# Reading a nanobody interface, one substitution at a time

An arginine, with its long stem and charged tip, stands out on a helix at the site considered here. It belongs to the target, a putative secondary thiamine-phosphate synthase enzyme from Lactobacillales.

Target sequence: MELYKQKFEVETLASQVSYHDITAQIRQAVSESEIREGLITVLTAHTTCSIFLEEYAHDKNEEGEDFLQADLNRVLDHIIPPHKASYQYQYPGPKHLEAVRTWSNPQDYLPHDSIEDLFNGDGHLRASLIGNHVAIDLSNGKLGLGKTGYVYFVDFDQTRERKRTYQVTIIGNR

Starting binder, a nanobody (VHH): QVQLVESGGGLVQVGGSLRLSCVVSGSLFGFASVGWYRQAPGKRREMVADIDFDDGTDYAGSVKGRFTISRDNAKKTSYLQMNNVKPEDTGVYYCRLYAGNGYWGQGTQVTVSS

Predicted complex (target, then binder):
Amino acid sequence: MELYKQKFEVETLASQVSYHDITAQIRQAVSESEIREGLITVLTAHTTCSIFLEEYAHDKNEEGEDFLQADLNRVLDHIIPPHKASYQYQYPGPKHLEAVRTWSNPQDYLPHDSIEDLFNGDGHLRASLIGNHVAIDLSNGKLGLGKTGYVYFVDFDQTRERKRTYQVTIIGNR
Amino acid sequence: QVQLVESGGGLVQVGGSLRLSCVVSGSLFGFASVGWYRQAPGKRREMVADIDFDDGTDYAGSVKGRFTISRDNAKKTSYLQMNNVKPEDTGVYYCRLYAGNGYWGQGTQVTVSS
């Protein structure tokens, strides 16, 4: 039984929810691990980001968004509206703002030193609802994704471009 | 970082042939699908063909039987062979790597003349 780990970075977009097909990176990690039978986990610790399996829908709208991704955004906007005003969510509160000001790099979270910089409550709630990981079967060196499955990393935080990370962990036999 | 560079575009006579190439930088090429798209003036970009990492292919109905997509993993290159071209094949041809948020090339112009 072998263990392989690889961390990847993704650059996410400002002003929109960004979906990133990370399936190729997972295949690359499997190839590099030389593990052929076992379990793959893909997870992120970013509390406004999710990882999930979905079909590649082929069609794109005028903004270049996959139809299922655009539909998911529309549905999520309805039930968890974009965070634009203080009345929409209890989060963030004054204690959280003060805590962020004491972090080692507060300008990364508070570029304008104002509570509005933390208006990403929708991103937190969406990530909590969808989850931060997937588990994938590994058989004969191939991902158990079915015929049409792809793995997406999504950043629900629309406040600015960020570098995000996710971890691919593979446990199994050669 | 991933960069895609298309080449091989130009002027071609109706019924003629042209081969487009897309060179992809970076290590992900062999693990991702590659697609070719085209955009005619005043129209939206449309899929023409794609080839998955296991060399499975799919084609738009308008080009099936006339165009062939291929890839060479050693050269990190995808090819689009365009045979029996028609005036409606005129447009800017783009390649795409299906990874991340989608990586695109700058495009190469194909003009079909009678």

All structures and outcomes here are computed, and none has been checked by experiment. Residues are numbered sequentially along each chain, without an antibody scheme. Each mutant is made from and compared with the reference, the best design so far.

## 1. G100N

The starting nanobody has no reliable placement on the target, so what happens when its CDR3 Gly100 becomes asparagine?

Predicted binding is improved, and this mutant becomes the reference. Asn100 forms a backbone-to-backbone hydrogen bond with target Asp21 and another hydrogen bond with target Gln25. Replacing flexible glycine may steady the loop while adding a useful amide.

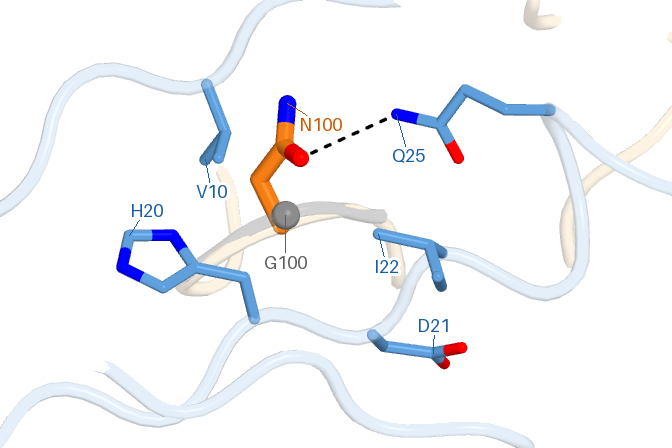
G100N, with the old residue gray, the new side chain orange, and target Val10, His20, Asp21, Ile22 and Gln25 blue. Dashes in these pictures mark polar contacts in a single prediction; the text follows the consensus of the predictions, so the two can differ.

## 2. L28N

Binder Leu28, in CDR1, rests against Ala24 and Gln25 of the target helix. What does a polar asparagine do here?

The modelled interaction gets much weaker, and the nanobody loses its defined position. Leucine stays, its branched hydrocarbon probably covering this patch better than an amide can.

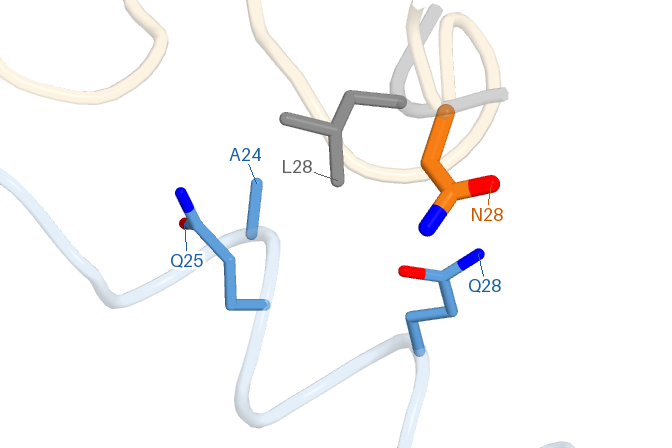
L28N laid onto the reference's pose, with target Ala24, Gln25 and Gln28.

## 3. F53W

In the binder's CDR2, Phe53 lies against target Arg27. How does the larger tryptophan compare?

Predicted binding is essentially unchanged, so Phe53 remains. Trp53 also leans on Arg27, while binder Arg44 loses its packing against target Glu62. Either ring seems able to lie along the arginine.

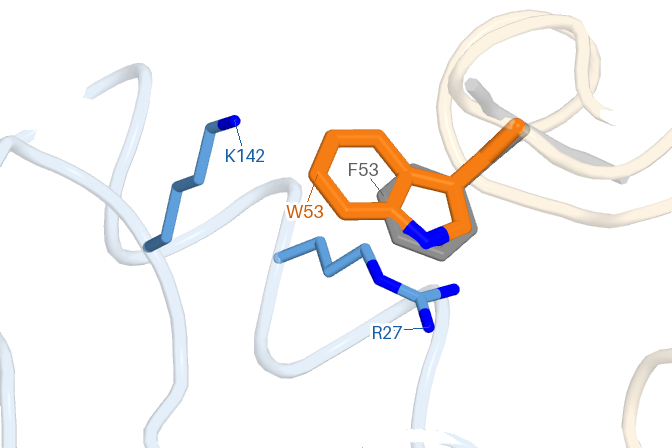
F53W with target Arg27 and Lys142.

## 4. F31T

Binder Phe31, in CDR1, contacts target Ala24, Arg27, Gln28 and Ser31, and its backbone hydrogen-bonds to Arg27. What follows a substitution to threonine?

Predicted binding is sharply reduced, and Phe31 is kept. No trustworthy arrangement of the complex emerges, probably because threonine is too small to span the helical turns that the ring covers.

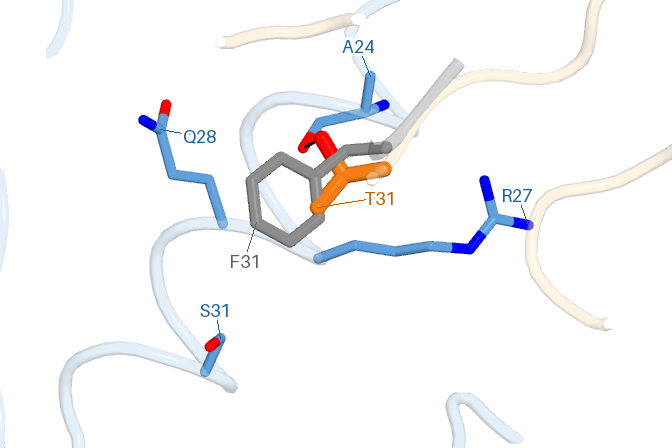
F31T with target Ala24, Arg27, Gln28 and Ser31.

## 5. A32K

Binder Ala32, also in CDR1, only grazes target Ala24. What if it becomes a long, positively charged lysine?

The modelled interaction becomes far weaker, with no dependable placement, so Ala32 stays. Either bulk or charge could be responsible.

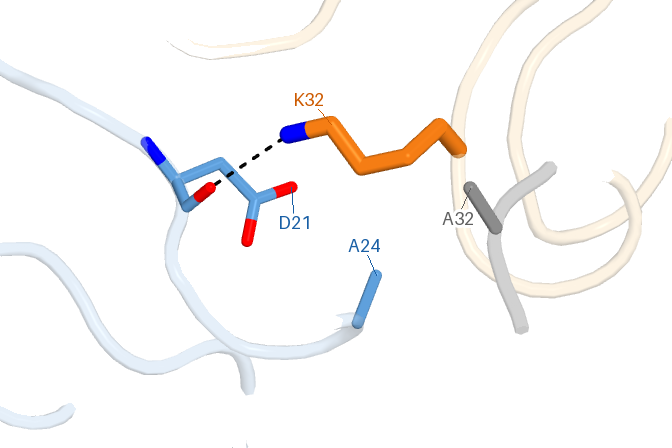
A32K with target Asp21 and Ala24.

## 6. A32T

How does a compact, uncharged threonine fare where binder Ala32 brushes target Ala24?

It too greatly reduces predicted binding and is dropped. The complex again has no settled arrangement, suggesting that even one small branch crowds this position.

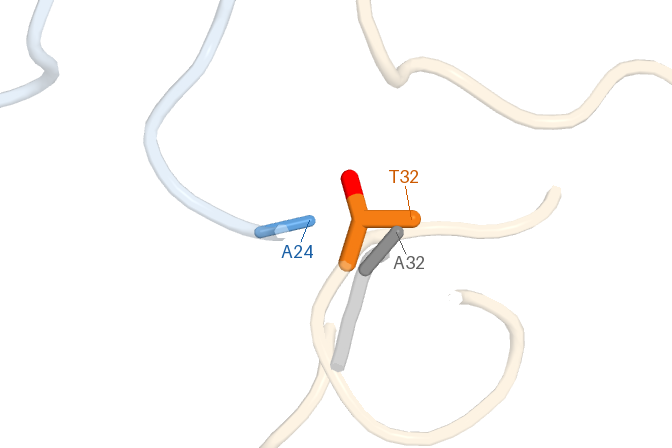
A32T with target Ala24.

## 7. R96N

Binder Arg96, in CDR3, sits near another positive charge, target Lys60. What comes of a neutral asparagine?

Predicted binding stays about level, and the reference keeps Arg96. Asn96 makes no lasting target contact, so the apparent repulsion probably costs little.

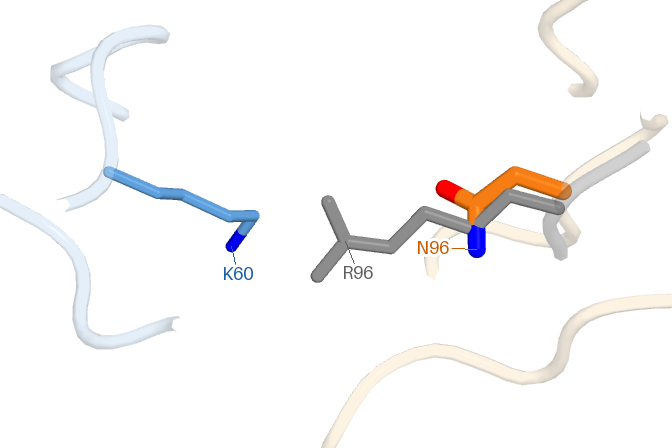
R96N with target Lys60.

## 8. R96D

What if binder Arg96 instead becomes aspartate, reversing the charge near target Lys60?

The modelled interaction gets much weaker and the nanobody cannot be placed reliably, so Arg96 remains. The contacts do not explain this, but a nearby opposite charge evidently does not guarantee a salt bridge.

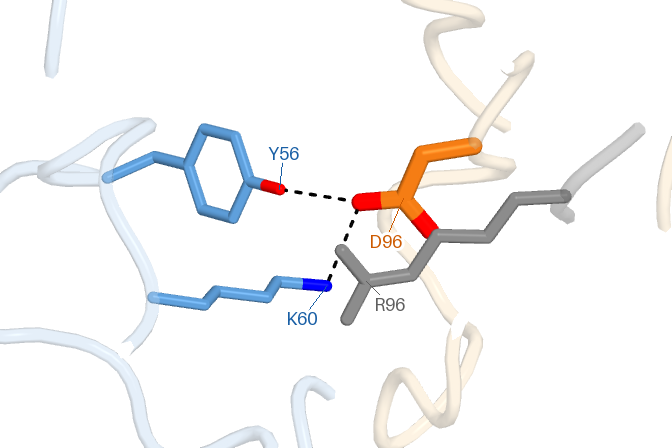
R96D with target Tyr56 and Lys60.

## 9. A32Y

What does an aromatic tyrosine make of the light contact between binder Ala32 and target Ala24?

Predicted binding falls steeply, leaving the placement uncertain and the reference as it is. Lysine, threonine and tyrosine differ chemically but are all larger than alanine, which points to limited room.

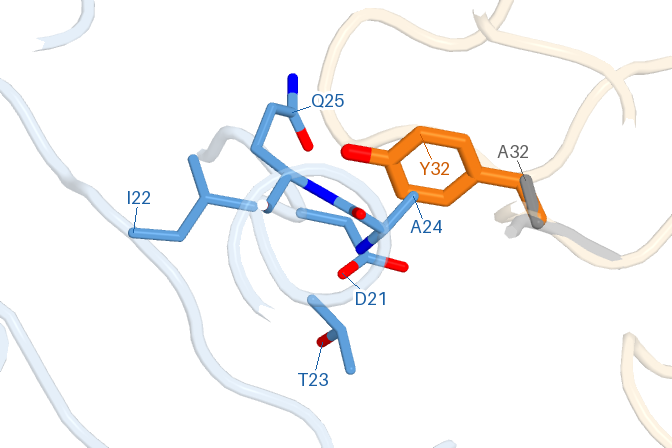
A32Y laid onto the reference's pose, with target Asp21, Ile22, Thr23, Ala24 and Gln25.

## 10. Y98N

Binder Tyr98, in CDR3, skims target Asp21 and Tyr56. What happens when it shrinks to asparagine?

The modelled interaction gets stronger, and Y98N is carried forward. Asn98 keeps only a faint contact with Asp21. No new bond explains the gain, though the smaller residue may let the loop settle more easily.

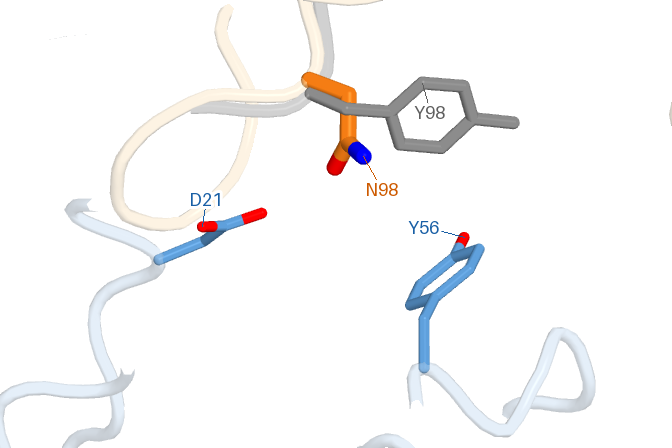
Y98N with target Asp21 and Tyr56.

## 11. D52K

Binder Asp52, in CDR2, has no consistent target contact. Does reversing its charge with lysine matter?

Predicted binding is improved, making this mutant the reference. Lys52 has no steady partner here either, so the contacts leave the gain unexplained; longer-range electrostatics may contribute.

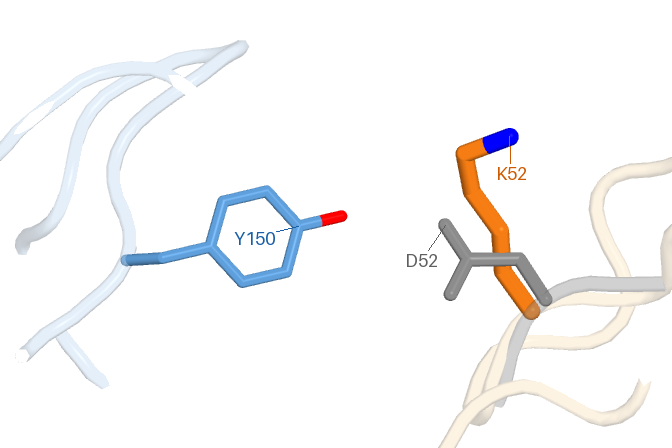
D52K with target Tyr150.

## 12. L28F

Binder Leu28 nestles against target Ala24 and Gln25. How does phenylalanine, also hydrophobic but larger, compare?

The modelled interaction is much weaker, so Leu28 stays. Phe28 packs against Gln25 but no longer Ala24. Binder Ser27 loses its hydrogen bond to target Gln28, although binder Asn98 gains one to target Asp21. Together with L28N, this suggests that the position needs leucine's shape as well as its hydrophobicity.

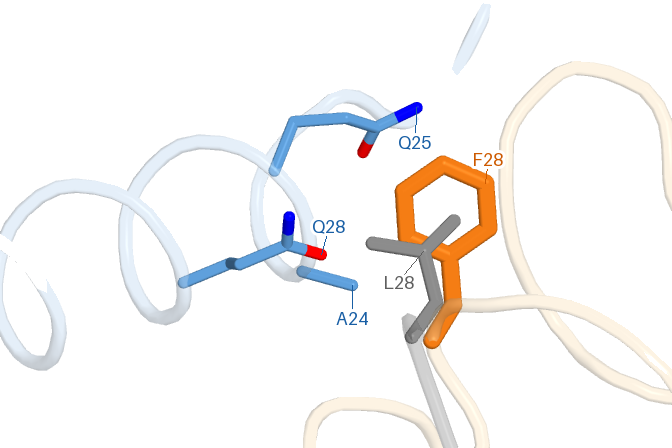
L28F with target Ala24, Gln25 and Gln28.

## 13. G30A

Binder Gly30, in CDR1, makes no regular contact with the target. What does adding a methyl group do?

Predicted binding hardly moves, and Gly30 is retained. Ala30 likewise finds no partner, and the loop appears to have room for it.

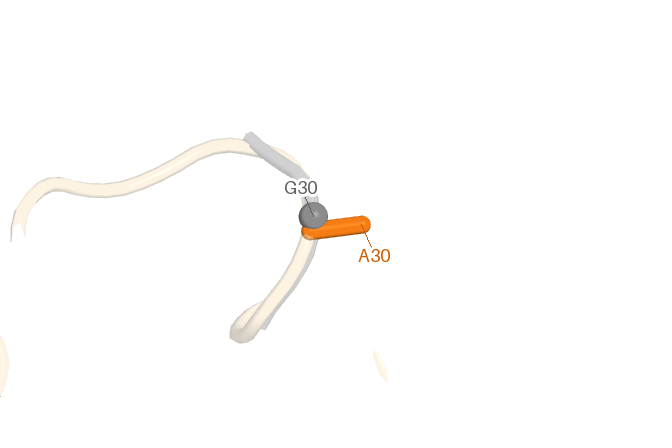
G30A, with no target residue near enough to be drawn.

## 14. S33D

Binder Ser33, in CDR1, lacks a stable target contact. What follows when it becomes aspartate?

The modelled interaction strengthens, and S33D joins the reference. Asp33 hydrogen-bonds to target Tyr150, on a strand. A carboxylate reaches farther than serine's hydroxyl and is a good acceptor for tyrosine, which plausibly explains the gain.

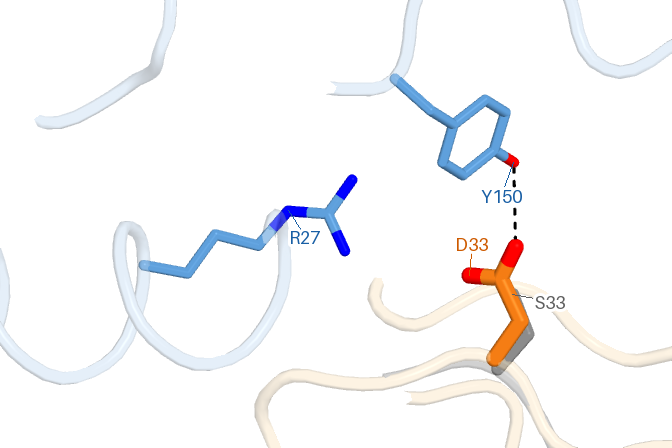
S33D with target Arg27 and Tyr150.

## 15. F31D

Binder Phe31 covers target Ala24, Arg27, Gln28 and Ser31, with a backbone hydrogen bond to the arginine. What does a negatively charged aspartate do there?

Predicted binding is greatly reduced, no convincing complex forms in the model, and Phe31 stays. As with threonine, losing the ring's broad surface is the likely cause, and any attraction to Arg27 seems unable to compensate.

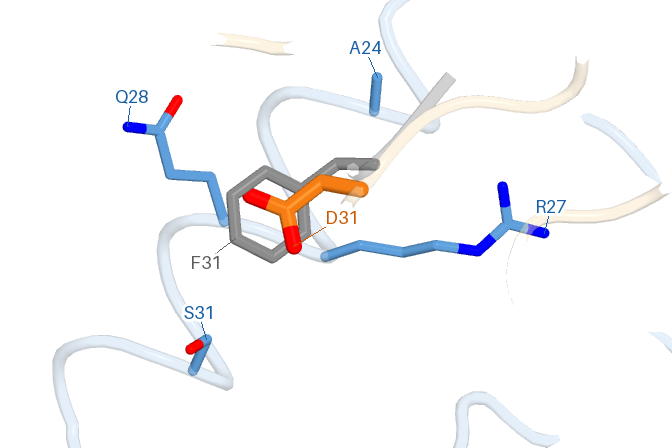
F31D with target Ala24, Arg27, Gln28 and Ser31.

## 16. N101M

Binder Asn101, in CDR3, hydrogen-bonds to the backbone of target Tyr19 and to target His20, against which it also rests. How does methionine fare?

Predicted binding is about the same, so Asn101 is kept. Met101 lies against target Leu13, Ser18 and His20, while binder Asn100 trades its hydrogen bond to target Gln25 for one to His20. New packing may offset the lost polar contacts.

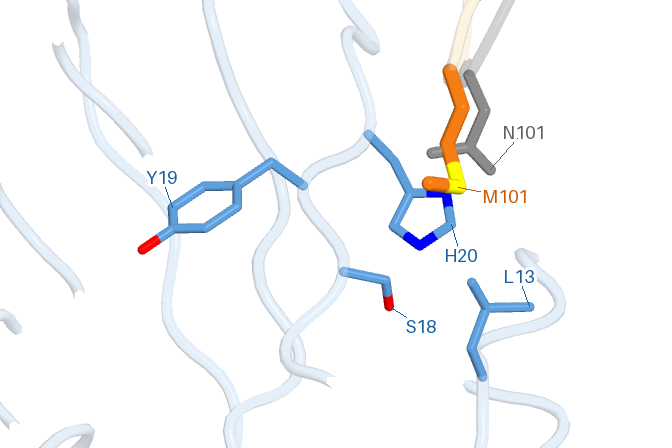
N101M with target Leu13, Ser18, Tyr19 and His20.

## The resulting design

The best design is S33D+D52K+Y98N+G100N, with a confidently modelled interface and far better predicted binding than the start. In this complex, binder Lys52 joins Asp33 in hydrogen-bonding to target Tyr150.

Final sequence: QVQLVESGGGLVQVGGSLRLSCVVSGSLFGFADVGWYRQAPGKRREMVADIKFDDGTDYAGSVKGRFTISRDNAKKTSYLQMNNVKPEDTGVYYCRLNANNGYWGQGTQVTVSS

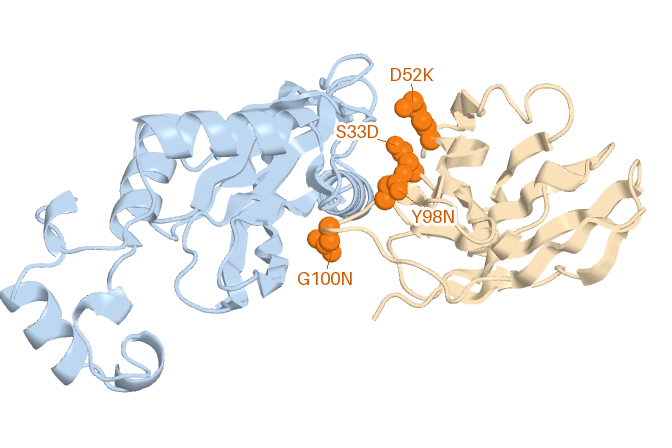
The whole final complex, with the target pale blue, the binder pale orange and side chains that differ from the start as orange spheres.

## What this target wants

Against the target helix from Ala24 to Ser31, the predictions favor a closely fitted CDR1: leucine at binder position 28, a broad phenylalanine at 31 and a small alanine at 32. Binder Ser27 adds a hydrogen bond to target Gln28, and either phenylalanine or tryptophan at binder position 53 can cover target Arg27.

Around that core, they favor polar partners. Binder Asn100 engages target Asp21 and Gln25, binder Asp33 and Lys52 meet target Tyr150, and the nanobody's framework Arg44 forms a salt bridge with target Glu62. In CDR3, asparagine is preferred to tyrosine at 98, while 101 accepts asparagine or methionine beside target His20.

In the binder, the predictions argue against a polar or aromatic replacement for Leu28, a small polar residue at 31, added bulk at 32 and aspartate at 96.